Engineer: The target is N-acetylmuramoyl-L-alanine amidase from Sodalis.

Target sequence: MSRAIHHIIIHCAATPNGRRLGRDGENAAQVIDRWHRARGFHRDAPANNNGLTSICYHWVIDADGQLLTGRGVEEVGAHVVGYNADSLGLCLVGTDQFTAAQWAVLRTQILTLHVRWPEATLHGHN

Starting binder: MDEIILGLLEFLLNVFRKNPSQEPLVEIVKEDVRVISEETFNKFLKLIDELPPSPAKEELKKEVIEARASQ

The predicted pose of the binder on its target:
Amino acid sequence: MSRAIHHIIIHCAATPNGRRLGRDGENAAQVIDRWHRARGFHRDAPANNNGLTSICYHWVIDADGQLLTGRGVEEVGAHVVGYNADSLGLCLVGTDQFTAAQWAVLRTQILTLHVRWPEATLHGHN
Amino acid sequence: MDEIILGLLEFLLNVFRKNPSQEPLVEIVKEDVRVISEETFNKFLKLIDELPPSPAKEELKKEVIEARASQ
Repeated sequence: MSRAIHHIIIHCAATPNGRRLGRDGENAAQVIDRWHRARGFHRDAPANNNGLTSICYHWVIDADGQLLTGRGVEEVGAHVVGYNADSLGLCLVGTDQFTAAQWAVLRTQILTLHVRWPEATLHGHN
Repeated sequence: MDEIILGLLEFLLNVFRKNPSQEPLVEIVKEDVRVISEETFNKFLKLIDELPPSPAKEELKKEVIEARASQ
């Protein structure tokens, strides 16, 4: 069962620039998962086995460049009203300044997704 | 390929507009401007020209042009 993907949407976590969100045995995706669970989000039919219950994005890139999974690519996200059904959401930790590692990982990830979904367009959220 | 890279470059410009002091961003831009078509590069230059006037804008434009020419 394959979703059609027409959009790749980049979000930020609205956290301090340059600071890792992952700390104390909890990675950045686990932190965001906890935040989204507190806001009432839940994954109805998880398409991967990463132990997250609520995260709305498909990937998170922490300030050190660590690439972390969220929802599986076949799972509808919960990150942009009106576009969730045919989009993938990628969250950069930070607000409006990102590290060299984050930019490199983002670029590589976007190019990888482009191979699978060559018609998808890239957008920033905001 | 050019369209996805242009999309990434547009995202980079949006971040640059909000916070122009981003040295790591400039290095990623340099890599991408070396690989895109002339048509796409000219579209990117037009987007840069649409930024509000600033010394940071002029420095970004200079760096972009120099990187493209250095092939």

Analyst: The structures and binding effects discussed here may be plausible, but all are computed and none is measured.

Engineer: What does I5V/Q22S/L25F do to the starting binder, our first template? Q22 lies against target Q97 and hydrogen bonds to the backbone of target D96. I5 grazes target L111, and L25 has no lasting contact.

Analyst: Predicted binding is reduced. V5 and F25 add no contacts, while S22 loses those of the glutamine. Serine is probably too short to reach the target's loop, though the other replacements may contribute.

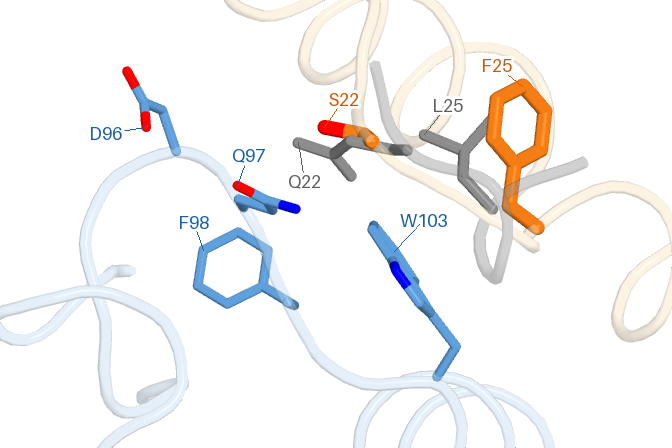
Q22S and L25F near target D96, Q97, F98 and W103, with old side chains gray, new ones orange and target residues blue. Here and below, any dashes link polar atoms that lie close in one sampled model; the text counts only contacts that most of the models share.

Engineer: How about L8E/N19R/I28L? L8, in the binder's first helix, meets target L106, R107 and L122. N19 touches target D96 and hydrogen bonds to Q97, and I28 rests on target W103.

Analyst: This variant is predicted to impair binding severely. R19 forms a salt bridge with target D96 and L28 adds target R107, but E8 trades the leucine's partners for target I110. Placing a carboxylate on a largely nonpolar surface is a likely cost.

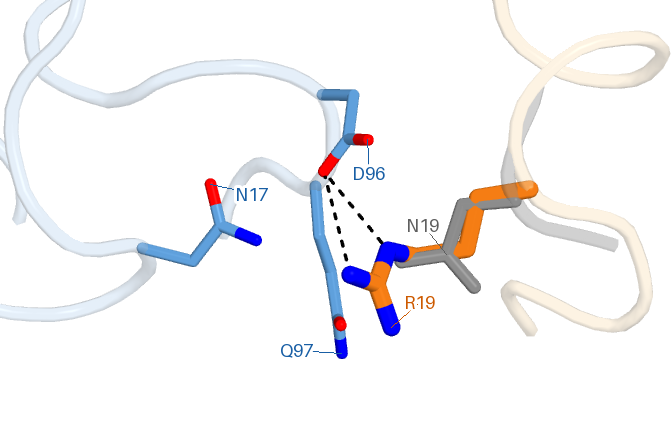
N19R beside target N17, D96 and Q97.

Engineer: And G7S/P24L/D32S? G7 just reaches target L122, P24 in the second helix sits against target A100, and D32 forms a salt bridge with target R107.

Analyst: It is expected to hurt badly, and the binder cannot be placed reliably. Serine might crowd position 7 or give up a useful charge pair at 32, but without a dependable structure the cause stays open.

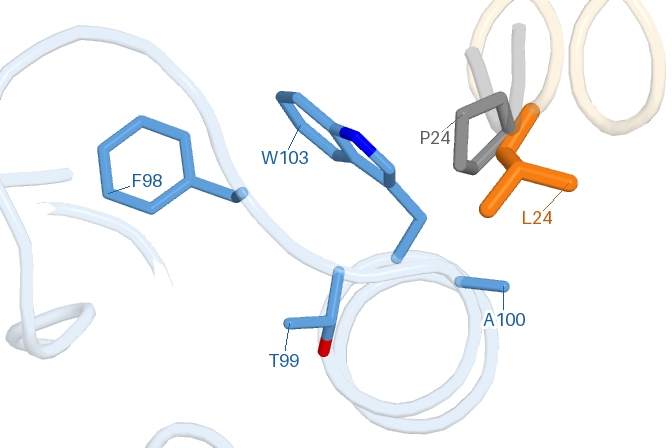
P24L near target F98, T99, A100 and W103.

Engineer: Next is E10R/L12M/R34E. Of these binder residues, only L12 keeps a contact, with target W103.

Analyst: Predicted binding is improved, so this becomes the template. M12 stays on the tryptophan, and R10 and E34 remain out of contact. Binder V15 gains target D96, while binder F11 loses target L106. Flexible methionine may fit the indole ring better, but its effect isn't separated from the charge changes.

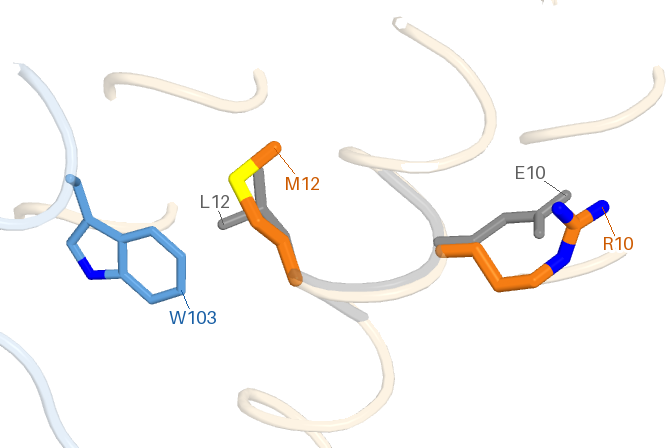
L12M and E10R, with target W103.

Engineer: What happens with I4E/K18F/N19R? I4 nestles among target I110, H114 and L122. K18 skims target D96 and N126, and N19 still meets target D96 and Q97.

Analyst: Predicted binding is sharply reduced, with no trustworthy arrangement of the complex. Glutamate seems a poor substitute for isoleucine in a mostly hydrophobic patch, where its charge would lose access to water. The other replacements could also matter.

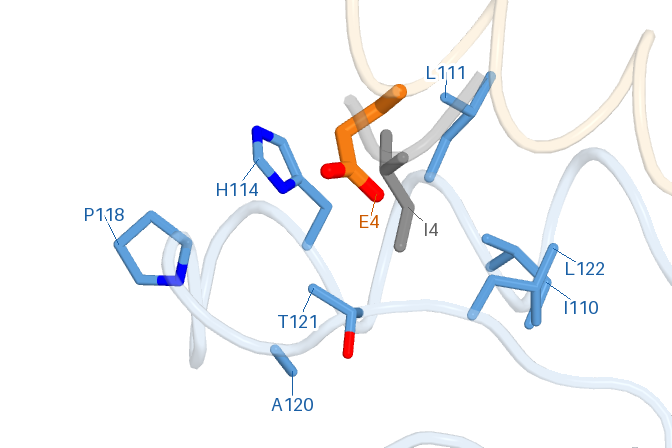
I4E near target I110, L111, H114 and L122.

Engineer: Consider I4R/F11K/E31L. I4 occupies that same patch, F11 lies against target I10, L92, W103 and G124, and E31 only brushes target R107.

Analyst: These are predicted to impair binding greatly, and again the binder's position is uncertain. Two hydrophobic side chains on the first helix become charged, and the expense of burying them is a plausible explanation.

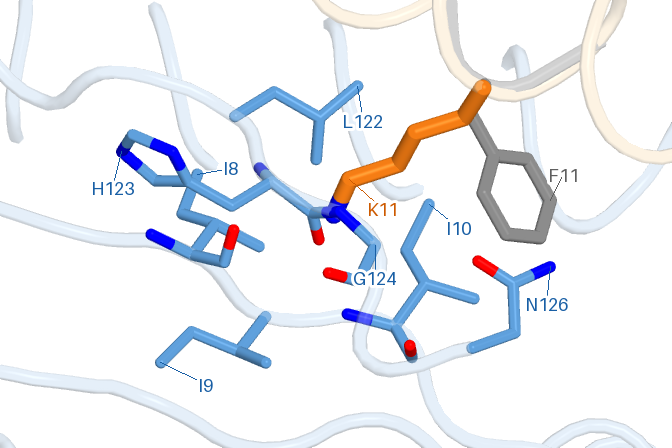
F11K, with the variant laid onto the earlier design's pose, near target I10, L122 and G124.

Engineer: What about R10E/E34R/S70K? None of these binder positions holds a contact with the target.

Analyst: Predicted binding is essentially unchanged, and the template stays. The new side chains also make no lasting contact. Since this restores the original residues at 10 and 34, M12 becomes the likelier source of the earlier gain, provided K70 isn't masking a loss.

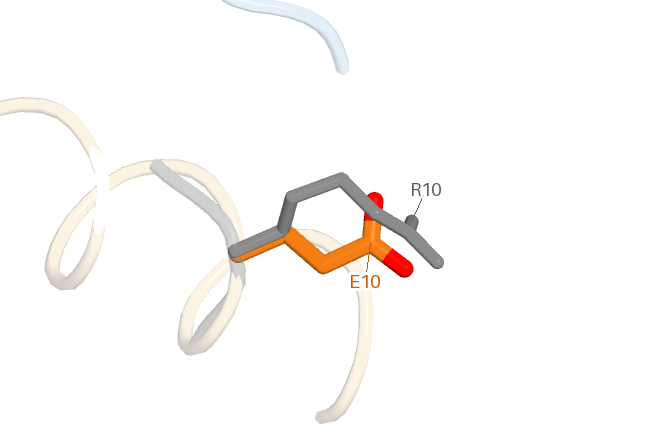
R10E, with no target residue close enough to be drawn.

Engineer: How does Q22M/P24E/E31S fare? Q22 engages target Q97 and the D96 backbone, P24 touches target A100, and E31 is at the edge of target R107.

Analyst: The variant is expected to hurt. E24 hydrogen bonds to target Q97 and touches T99, and S31 remains marginal. M22 leaves the loop, and binder V15 loses target D96. As with serine earlier, losing the amide at 22 may be part of the cost.

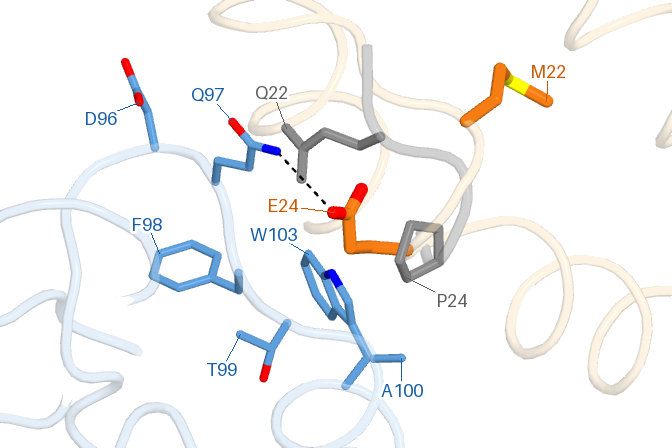
P24E and Q22M near target D96, Q97, T99 and A100.

Engineer: Now G7V/I28V/D32Y. G7 is just within reach of target L122, I28 leans on target W103, and D32 pairs with target R107.

Analyst: Predicted binding is much reduced. V7 presses against target L122, V28 keeps W103, and Y32 touches R107 without a salt bridge. Binder L8 loses target L106, and binder F11 loses target L92. Added bulk at 7 may be levering the helix away, compounding the lost charge pair.

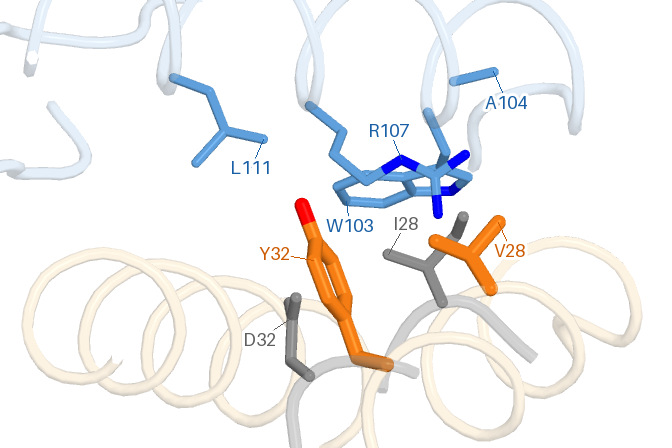
I28V and D32Y near target W103, A104, R107 and L111.

Engineer: What of I4E/V15P/K18R? I4 meets target I110, H114 and L122, V15 meets target D96, F98 and W103, and K18 glances off target D96 and N126.

Analyst: They are expected to hurt substantially, and no reliable complex emerges. Besides the charge at 4, proline removes a backbone hydrogen bond donor and could distort the first helix. Either might be enough.

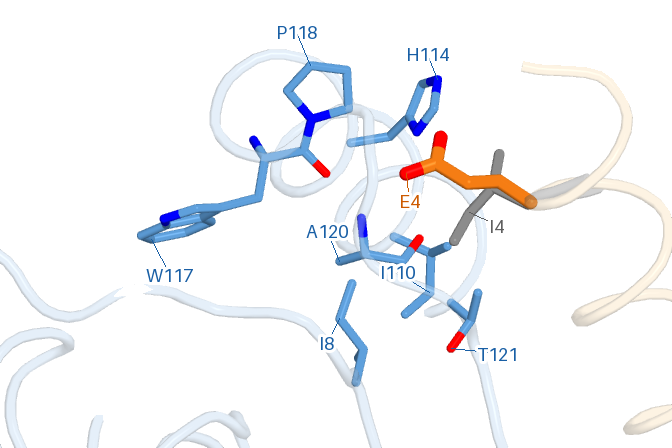
I4E, with the variant laid onto the earlier design's pose, near target I110, H114 and A120.

Engineer: And G7S/N14K/I36K? G7 and N14 make faint contact with target L122 and N126, respectively, while I36 has no regular partner on the target.

Analyst: This is predicted to impair binding heavily, leaving the binding geometry unresolved. Such sparse contacts explain little. G7S has now appeared in two variants with this result, suggesting little room there, although K36 could also disturb the binder's own fold.

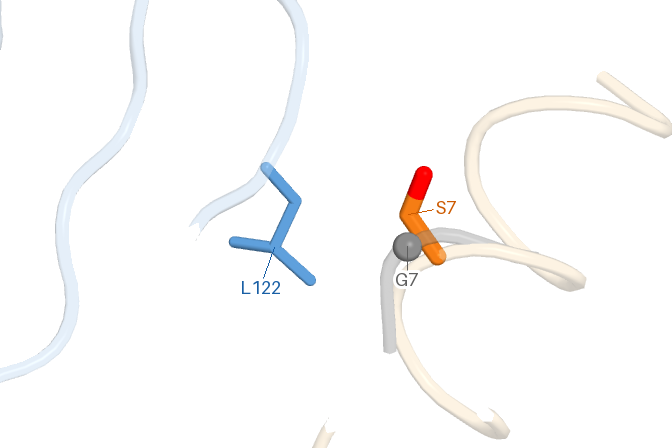
G7S beside target L122.

Engineer: What does L8Y/P24L/V26S do? L8 contacts target L106, R107 and L122, P24 contacts target A100, and V26 stays off the target.

Analyst: It is predicted to improve binding and becomes the template. Y8 spreads across target W103, L106, R107 and I110 and hydrogen bonds to the W103 backbone. L24 reaches target W103, while S26 remains unengaged. Binder E27 gains target A100, and binder N19 shifts its hydrogen bonding from target Q97 to D96. Fuller coverage of the tryptophan may be the benefit. L24 is evidently tolerable, which points to G7S or D32S in the earlier P24L variant.

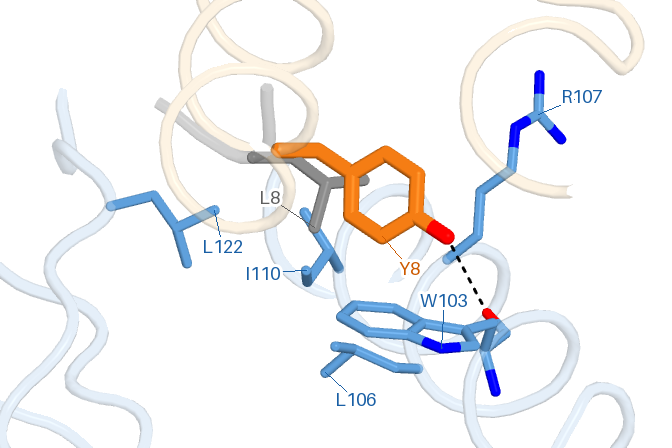
L8Y among target W103, L106, R107, I110 and L122.

Engineer: Then Y8L/L25I/K46E? Y8 has the contacts you just described, and neither L25 nor K46 engages the target.

Analyst: Predicted binding is about the same, so the template is kept. L8 returns to target L106, R107 and L122, and I25 and E46 make no contacts. The tyrosine's hydrogen bond therefore looks dispensable, and L24 or S26 may account for more of the preceding gain.

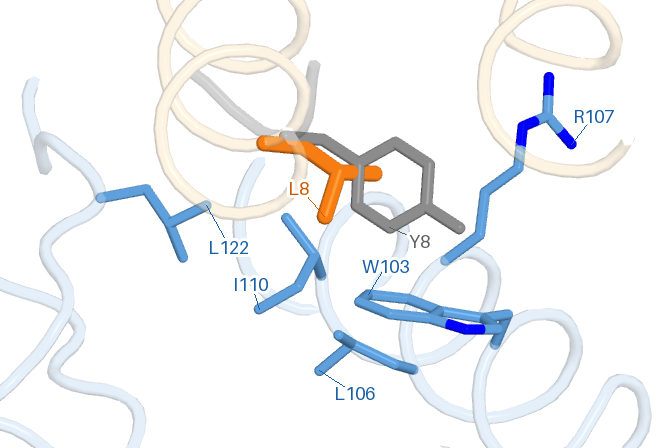
Y8L beside target W103, L106, R107, I110 and L122.

Engineer: How about G7A/Y8L/V64A? G7 grazes target L122, Y8 spans the target's helix from W103 to I110, and V64, in the binder's fourth helix, has no target partner.

Analyst: Here predicted binding is reduced. A7 sits against target L122, L8 resumes its former contacts, and A64 stays away from the interface. Because leucine at 8 was just tolerated, suspicion falls on crowding at 7 or weaker packing within the binder at 64.

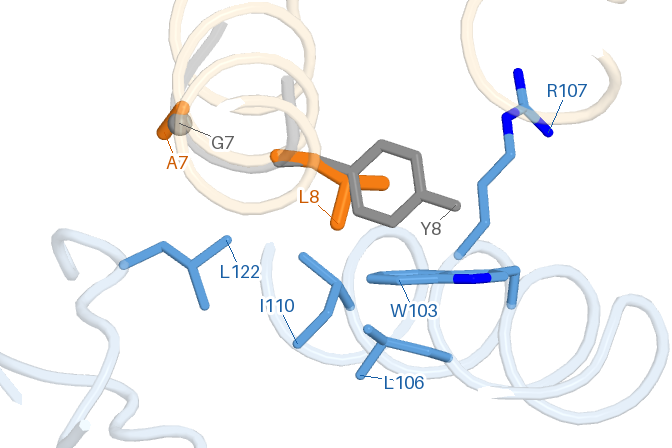
Y8L and G7A near target W103, L106, R107, I110 and L122.

Engineer: Next, F11W/M12Y/E23A. F11 fits among target I10, L92, W103, L106 and G124. M12 touches target W103, and E23 hydrogen bonds to target Q97.

Analyst: The combination is expected to hurt considerably. W11 exchanges target L106 for F98, Y12 stays on target W103, and A23 loses the hydrogen bond. Binder I4 also loses target I110, and binder L24 loses target W103. Two larger rings may force the helices to sit differently.

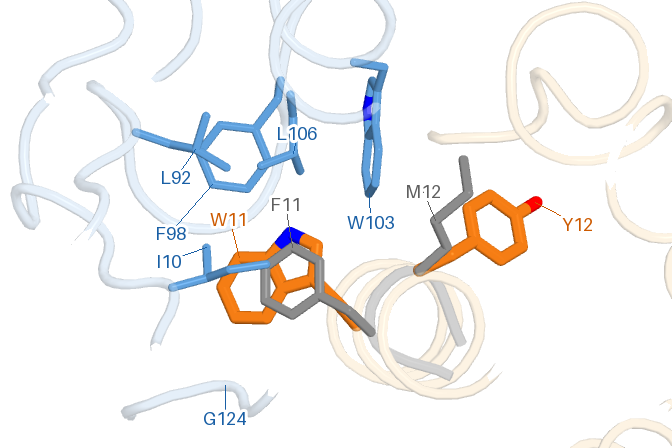
F11W and M12Y among target I10, L92, F98, W103, L106 and G124.

Engineer: What happens with Y8M/F11L/N19R? Y8 and F11 both contact target W103 and L106, with F11 also reaching target I10, L92 and G124. N19 hydrogen bonds to the side chain and backbone of target D96.

Analyst: Predicted binding is greatly reduced. M8 shifts toward target L111 and L122, and L11 retains only target I10 and W103. R19 forms a salt bridge with target D96, but binder E31 loses its own with target R107. Leucine probably underfills the phenylalanine's site, though no replacement is isolated.

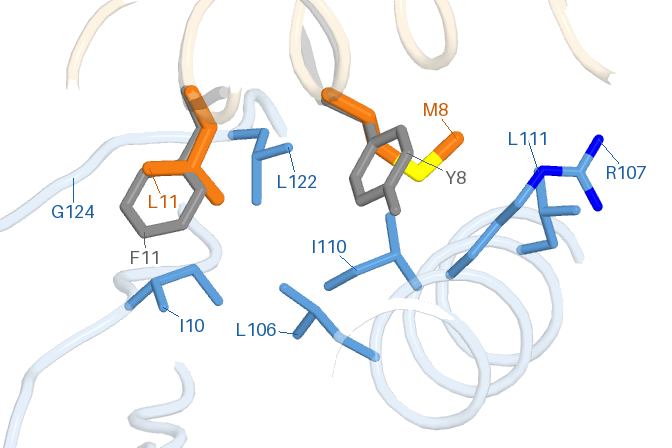
Y8M and F11L near target I10, L106, R107, I110, L111 and L122.

Engineer: And F11Y/E23K/L24A? F11 occupies the same site, E23 hydrogen bonds to target Q97, and L24 lies on target W103.

Analyst: This variant is predicted to impair binding. Y11 keeps the phenylalanine's partners except target L106. K23 and A24 lose contact, and binder E27 leaves target A100 and W103. The second helix's looser hold may explain the loss, as might a hydroxyl in the nonpolar site.

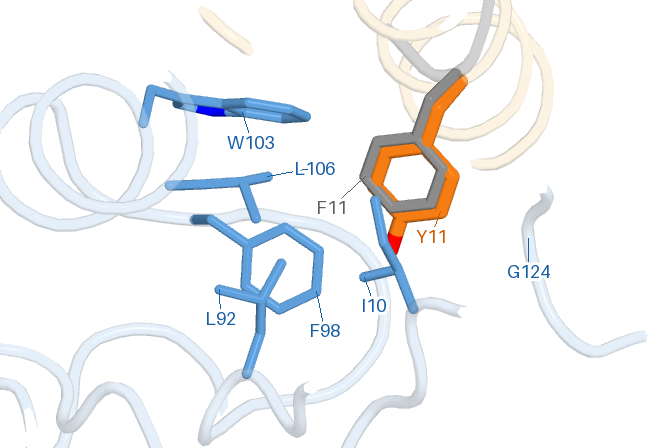
F11Y among target I10, L92, F98, W103, L106 and G124.

Engineer: Which design comes out best overall?

Analyst: The template carrying E10R/L12M/R34E and L8Y/P24L/V26S. Its predicted binding is much improved over the start, and its interface is modelled with confidence.

Final binder: MDEIILGYLRFMLNVFRKNPSQELLSEIVKEDVEVISEETFNKFLKLIDELPPSPAKEELKKEVIEARASQ

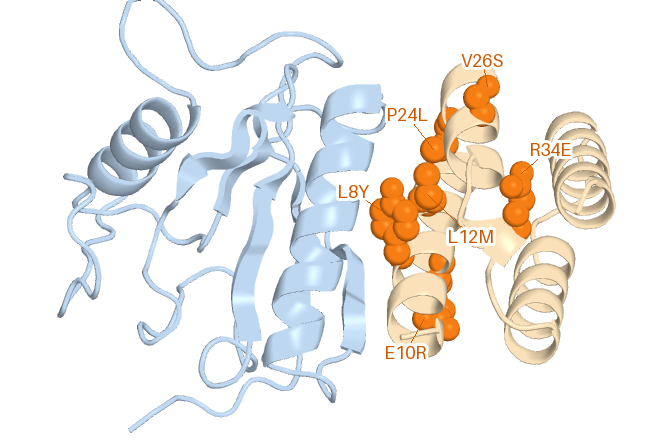
The whole final complex, with the target pale blue, the binder pale orange and side chains that differ from the start as orange spheres.

Engineer: What does this target want from a binder?

Analyst: The predictions favor a hydrophobic face on the first helix. That means isoleucine at 4 against target I110 and H114, tyrosine or leucine at 8 along target L106 and R107, and phenylalanine at 11 among target I10, L92 and W103. Glycine at 7 seems to leave room for target L122. Target W103 is the hub, also covered by binder M12, V15, L24 and E27.

Around that core, the favored partners are polar: binder N19 for target D96, binder E23 for target Q97, and acidic residues at 31 and 32 for target R107. Keeping Q22 also looks prudent.

The predictions argue against charges at 4, 8 or 11, a larger or smaller side chain at 11, anything beyond glycine at 7, and proline at 15. Arginine at 19 appears only in variants with much poorer predicted binding, even when it forms a salt bridge. Because the replacements came in groups, each of these preferences remains an inference.